# Mutations in a minibinder against an HTH crp-type domain

The target was an HTH crp-type domain-containing protein from Ktedonobacterales. Every structure and every judgment of binding described here was computed, not measured.

Target sequence: MANDTKEWLTQEEVANDMGVDVDKVRALVNALSRAGVVKTQRNPLDQRYVLIHKDSVSTIRNALGIAS

Starting design: QQQQDDEEDELLEALEEMIDMFEEFARGGPEDRERVMDRAFEGVSRDRLRRYLRLFRFLYRALAERNPDSPEARLFREFLELFRERHFS

Computed backbone of the complex, before any changes:
Amino acid sequence: MANDTKEWLTQEEVANDMGVDVDKVRALVNALSRAGVVKTQRNPLDQRYVLIHKDSVSTIRNALGIAS
Amino acid sequence: QQQQDDEEDELLEALEEMIDMFEEFARGGPEDRERVMDRAFEGVSRDRLRRYLRLFRFLYRALAERNPDSPEARLFREFLELFRERHFS
Repeated sequence: MANDTKEWLTQEEVANDMGVDVDKVRALVNALSRAGVVKTQRNPLDQRYVLIHKDSVSTIRNALGIAS
Repeated sequence: QQQQDDEEDELLEALEEMIDMFEEFARGGPEDRERVMDRAFEGVSRDRLRRYLRLFRFLYRALAERNPDSPEARLFREFLELFRERHFS
């Protein structure tokens, strides 16, 4: 069972879940955040990095799936 | 493997282009909006345009779910309707 209580995910965690390179997740999340369709926040411990809300993971997965 | 990476790269490129066009569409007046549509995805094959339209409709649904009455969602729907008319009418 996935960690249902973890609210904010790193982009590396999302990339591992989806089997893609983290640089692609970063570019995708940047684009989707510009469009206003994903929920993100800066990592409070290192503001260079953006965390992804768990509710936005399905949006990212579905966007990648449409590429096929 | 190489094919999957190439397909993902094409998706990211299309998303970036779509978002750039939508931002220009949103900033402009009616005449700018038609100009944006005239330049959009020039030279892209019909099969790829179908994939892009599926993606754009998915993104509209995601945007509307988060912000159902927002001006952004309404503009994005208008953008998609013009995109469809231009390429698939």

The 89-residue binder met the target with two helices. On helix 1, L11, L12, L15 and I19 lay against a largely nonpolar surface that included target A27, L28, A31, A35 and L64. Acidic residues flanked them: D5, E8 and D9 formed salt bridges with target K24, and D20 and E23 with target R34. On helix 3, R51, R54, L55 and F58 covered the target's stretch from T59 to A67, while L59, A62, L63 and R66 gathered around target L32 and V37.

Each variant was made from the parent, the best design up to that point, and compared with it. All mutations were in the binder.

1. I19Q replaced a helix 1 isoleucine that rested on target R34 and A35. The mutation was predicted to be severely damaging, and the starting design remained the parent. No reliable binding pose emerged. Isoleucine can cover an alanine and the hydrocarbon part of an arginine, whereas a glutamine amide probably lacked the hydrogen-bond partners to make up for leaving water.

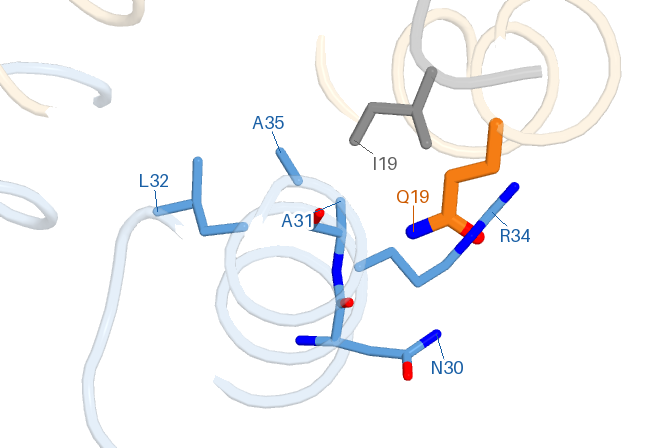
I19Q overlaid on the parent's pose near target A31, R34 and A35, with the old side chain gray, the new one orange and target residues blue. Dashes in these pictures mark polar contacts in a single prediction; the description keeps to bonds found in a majority of the models.

2. L11W+I19Q combined the same glutamine with a tryptophan in place of the leucine touching target L64 and A67. This variant was expected to be a far weaker binder and was dropped. It could not be placed on the target with confidence. Since I19Q alone had done comparable harm, little could be learned about the tryptophan.

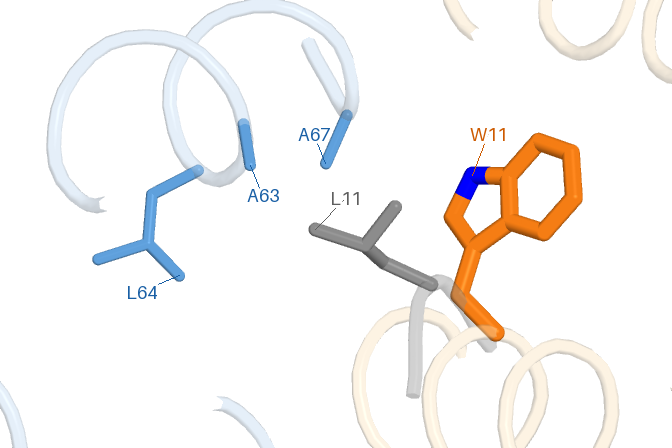
L11W overlaid on the parent's pose beside target A63, L64 and A67.

3. E8R+I19Q again changed I19, and also reversed the charge of a glutamate that lay against target K24 and formed a salt bridge with it. The pair was computed to be highly unfavorable, leaving the parent unchanged. The pose was again uncertain. Arginine might repel the lysine, but I19Q was enough to account for the result.

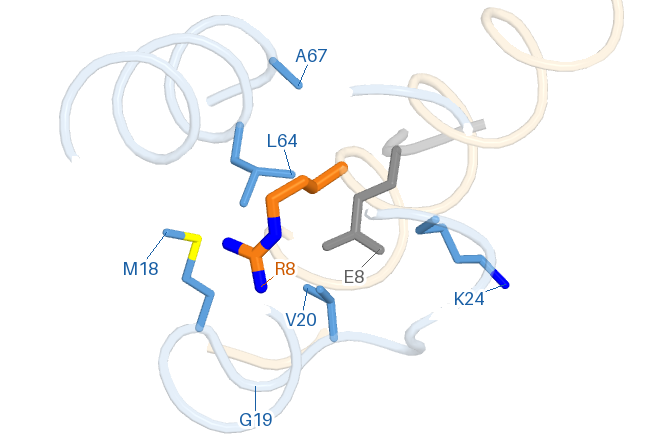
E8R with target V20, K24, L64 and A67.

4. L55Y+F58N altered helix 3, where L55 touched target A63 and I66, and F58 spanned target T59, N62, A63 and I66. Predicted to be damaging, the pair was not kept. No dependable pose was found. Asparagine offers much less nonpolar surface than phenylalanine, and tyrosine may have crowded the leucine's site, but their effects could not be separated.

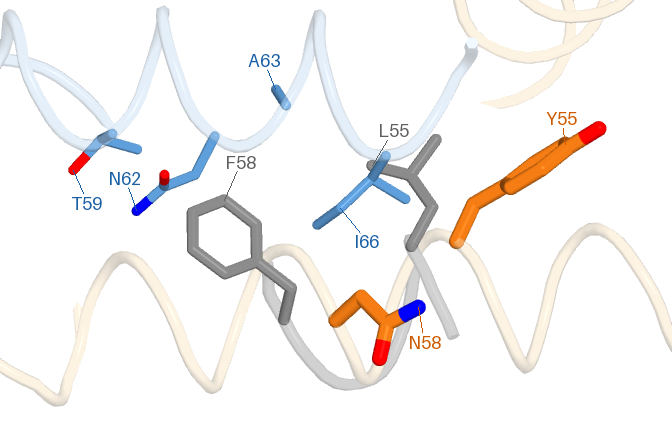
L55Y+F58N facing target T59, N62, A63 and I66.

5. L11T+I19M exchanged the leucine on target L64 and A67 and the isoleucine on target R34 and A35. The combination was predicted to be advantageous and became the parent. T11 and M19 touched the same target residues as their predecessors, so the contacts did not explain the gain. Flexible, nonpolar methionine may have fitted its site more comfortably, though neither mutation was tested alone.

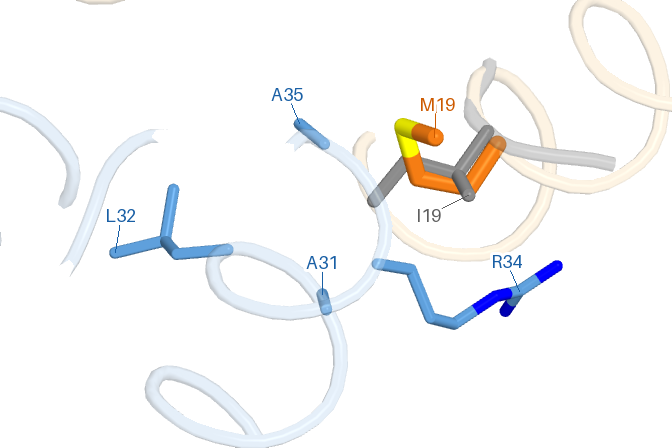
I19M against target A31, L32, R34 and A35.

6. E8Q+E72K changed two glutamates: E8 touched target L64 and paired with target K24, while E72, on helix 4, had no lasting target contact. The result was expected to be a stronger binder, and both mutations were carried forward. Q8 traded the salt bridge for hydrogen bonds to target K24 and S68, and also reached target A67. K72 hydrogen-bonded to the backbone of target R34 and touched target A35, while M19 gained target A31. A neutral amide may have suited the partly nonpolar site at position 8, and the lysine extended the interface, so either could have helped.

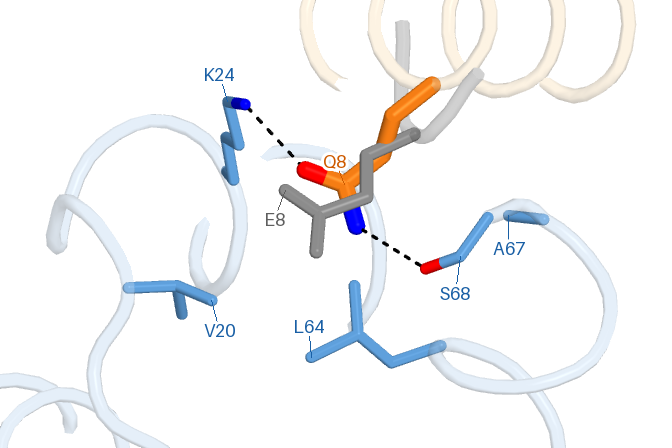
E8Q among target V20, K24, L64, A67 and S68.

7. M19A+F58L shortened the methionine on target A31, R34 and A35 and the phenylalanine on target T59, N62, A63 and I66. These mutations were computed to be unfavorable and were discarded. A19 no longer reached target A35, and L58 kept only target N62 and I66. Other contacts shifted both ways, but the smaller side chains probably left both patches less well covered.

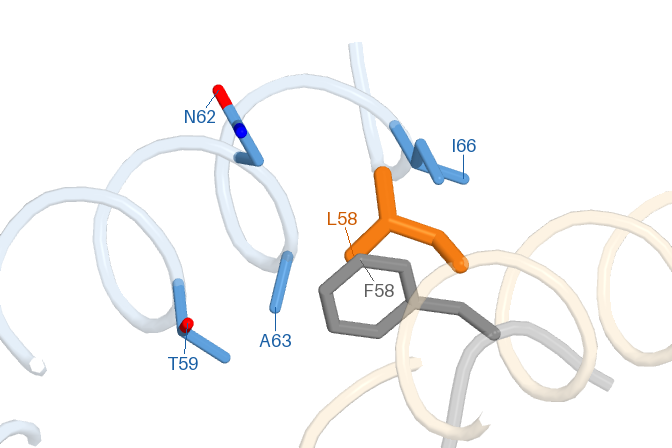
F58L beside target T59, N62, A63 and I66.

8. E16G removed a helix 1 side chain that only grazed target R34. It was predicted to be tolerated, with no clear gain, so the parent stayed. G16 was similarly marginal at the interface. The glutamate apparently contributed little, and glycine's usual cost to a helix was not evident.

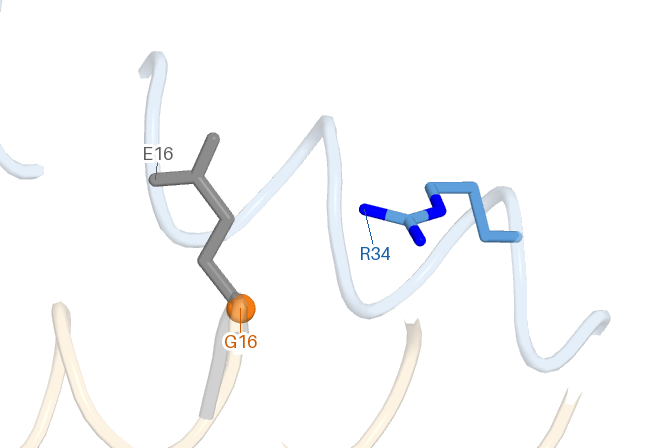
E16G near target R34.

9. M19E+E23Y replaced the methionine on target A31, R34 and A35, along with a glutamate paired with target R34. The prediction was for a weaker binder, which was set aside. E19 formed its own salt bridge with target R34 but lost both alanines. Y23 made no steady contact, and D20 lost its bridge to the arginine. One new ion pair seemingly could not replace two others and the nonpolar cover.

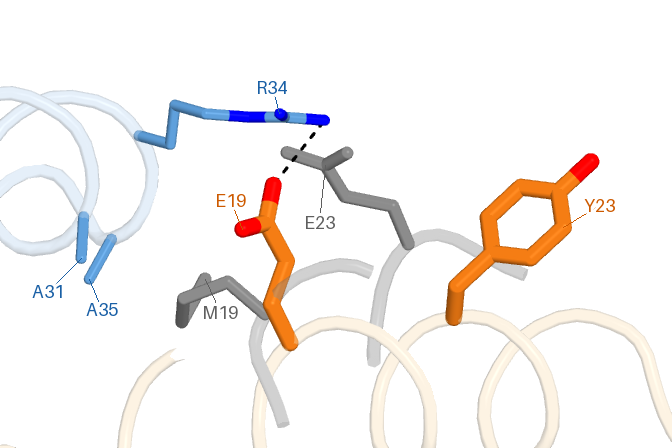
M19E+E23Y with target A31, R34 and A35.

10. Q4D changed a residue near the binder's N-terminus that brushed target S68. The mutation was computed to be about neutral and was not adopted. D4 had no persistent target contact, and small shifts elsewhere brought no net benefit. This position probably lay too far out to matter much.

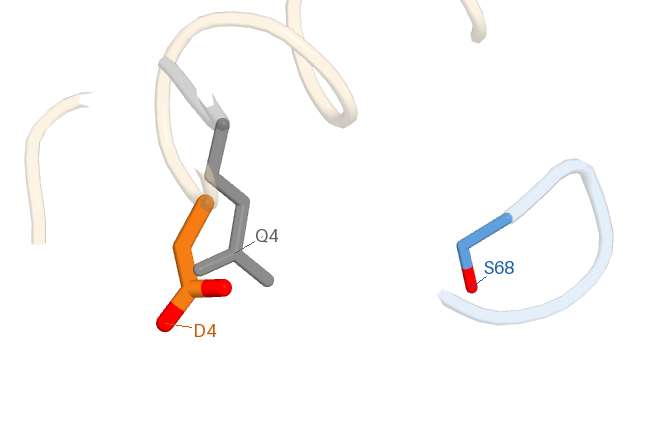
Q4D near target S68.

11. L12E+L59R put charges in place of two leucines, L12 on target K24 and L28, and L59 on target L32. The pair was predicted to be very damaging, and the parent was retained. The model gave no trustworthy pose. Although glutamate could in principle pair with target K24, burying either charge against a target leucine would likely be costly.

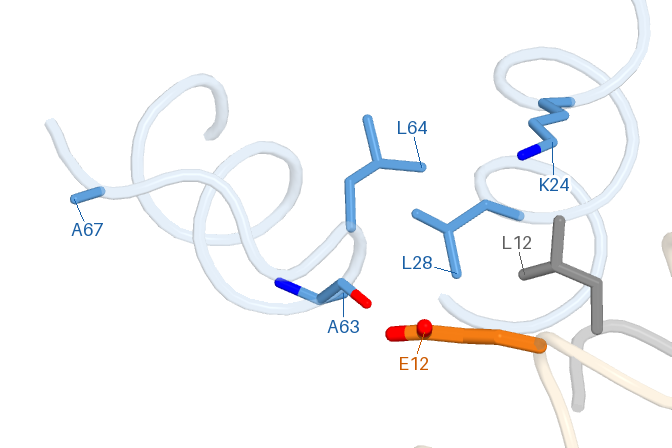
L12E with target K24, L28, A63, L64 and A67.

12. F58Q+K72R replaced the ring spanning target T59, N62, A63 and I66, and the lysine that met target R34 and A35. This variant, expected to be a weaker binder, was not kept. Q58 touched only target N62, whereas R72 hydrogen-bonded to the backbones of target R34 and A35. Lost packing at position 58 was the likelier cause, consistent with the asparagine and leucine variants, though each included a second mutation.

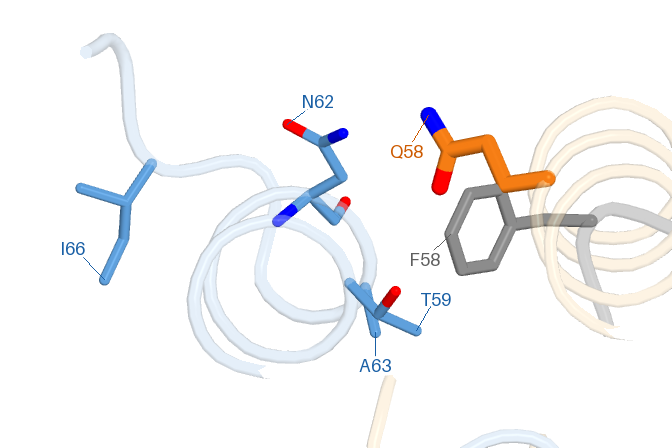
F58Q facing target T59, N62, A63 and I66.

13. Q8E+M19W restored glutamate where Q8 hydrogen-bonded to target K24 and S68, and enlarged the residue on target A31, R34 and A35. Together they were computed to be strongly unfavorable, so neither was retained. E8 regained the salt bridge but lost target L64, A67 and S68. W19 kept methionine's contacts and added a hydrogen bond to the backbone of target A31, while K72 lost target A35. Tryptophan may have been too bulky, but the contacts did not fully explain so large a decline.

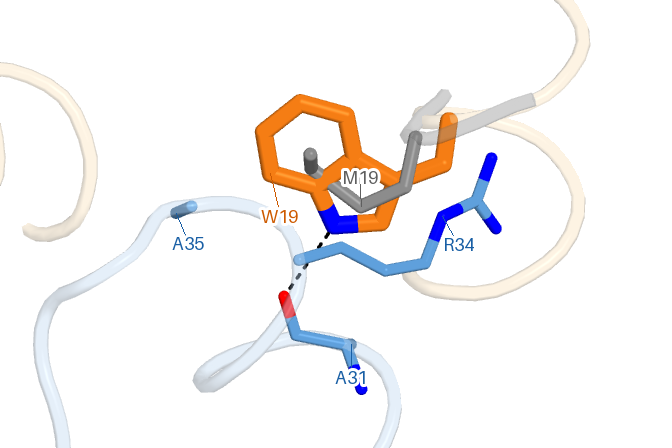
M19W against target A31, R34 and A35.

14. D9N+L59E neutralized an aspartate paired with target K24 and charged the leucine resting on target L32. A much weaker binder was predicted, and the parent stood. No convincing pose was obtained. As with arginine in variant 11, a charge at position 59 probably conflicted with its nonpolar surroundings, although the mutation at position 9 may also have mattered.

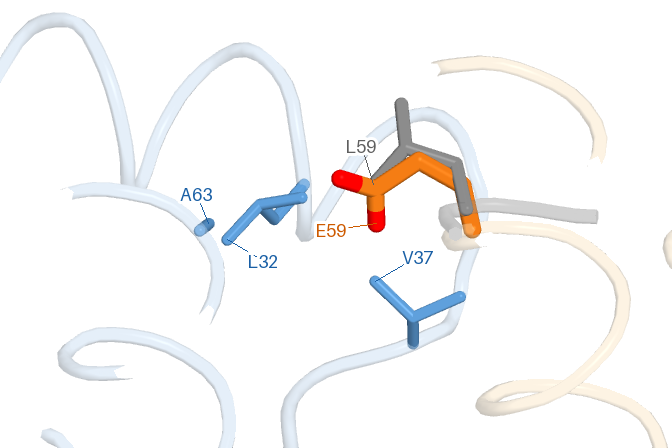
L59E near target L32, V37 and A63.

15. R51L replaced a helix 3 arginine that, in this parent, only skimmed target I66, A67 and S68. The mutation was computed to be favorable, making this variant the new parent. L51 settled against target I66 and A67. L15 gained target L32 and R54 hydrogen-bonded to the backbone of target I66, while T11, M19 and K72 each lost a contact with a target alanine. A compact hydrophobic side chain probably suited this nonpolar edge better than a long, charged one.

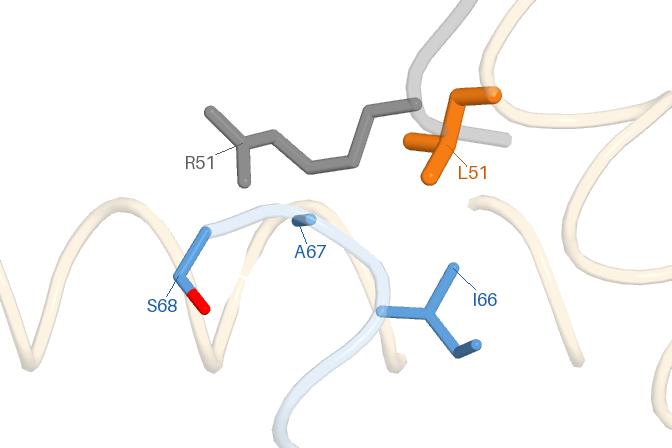
R51L beside target I66, A67 and S68.

16. D5Q+M19K changed an aspartate paired with target K24 and the methionine on target R34 and A35. The combination was predicted to be heavily damaging and was dropped. Q5 scarcely reached the lysine, and K19 placed a positive charge close to target R34. D20 lost its salt bridge, and R54 its packing on target I66. Repulsion and weakened charge pairing at both ends of helix 1 were plausible causes.

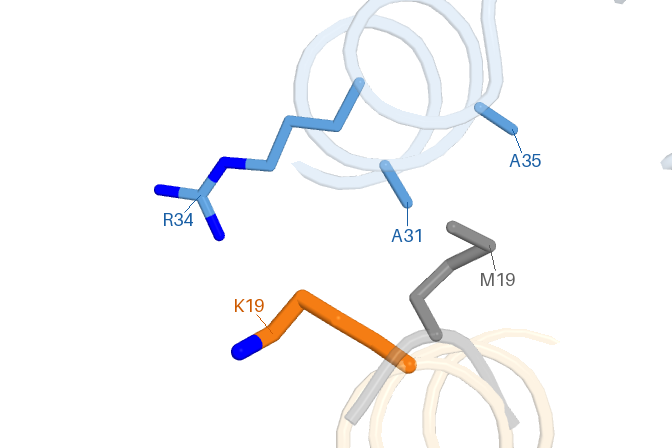
M19K with target A31, R34 and A35.

17. D69G+K72Q altered a loop aspartate with no steady target contact and the lysine hydrogen-bonded to the backbone of target R34. The pair was predicted to be tolerated but no better, and the parent was kept. G69 remained out of contact, while Q72 bonded to the backbone of target A35 instead. This suggested that position 72 could serve as a hydrogen-bond donor without being charged.

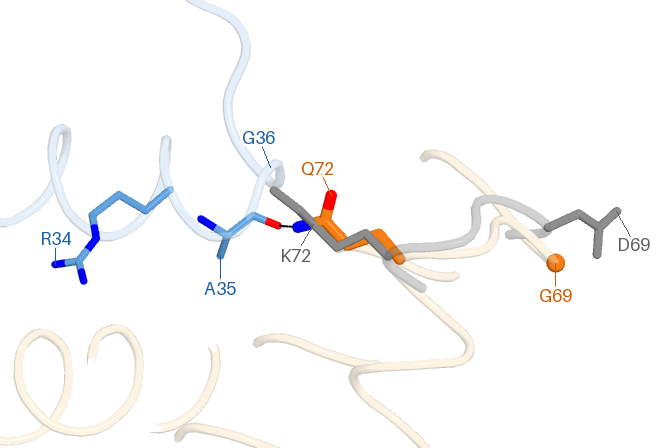
D69G+K72Q near target R34, A35 and G36.

The best design overall was variant 15, carrying E8Q+L11T+I19M+R51L+E72K. It had a confidently modelled interface and was expected to be a far stronger binder than the starting design.

Final design: QQQQDDEQDETLEALEEMMDMFEEFARGGPEDRERVMDRAFEGVSRDRLRLYLRLFRFLYRALAERNPDSPKARLFREFLELFRERHFS

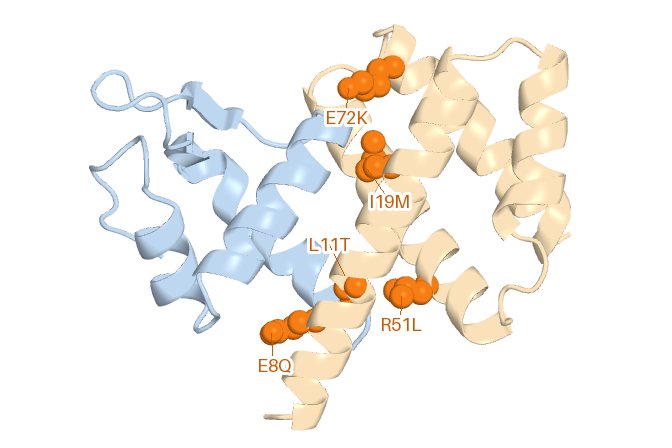
The final complex, with the target pale blue, the binder pale orange and the side chains that differ from the start as orange spheres.

For this target, the predictions favored a nonpolar center with polar and acidic edges. Binder leucines 12, 15, 55, 59 and 63 formed much of that center, covering target L28, A31, L32, V37 and I66. Position 19 did best with a medium-sized hydrophobic residue, methionine or isoleucine, over target R34 and A35. Position 58 did best with phenylalanine across target T59, N62, A63 and I66, and position 51 preferred leucine to arginine.

At the edges, the favored design kept D5 and D9 beside target K24, and D20 and E23 beside target R34. It also had hydrogen-bonding side chains at positions 8, 11 and 72, whereas positions 4, 16 and 69 appeared to matter little. The predictions argued against polar, charged, tiny or very bulky residues at position 19, smaller residues at 58, and charges at 12 or 59. Of these warnings, only the one against glutamine at 19 rested on a mutation tested alone.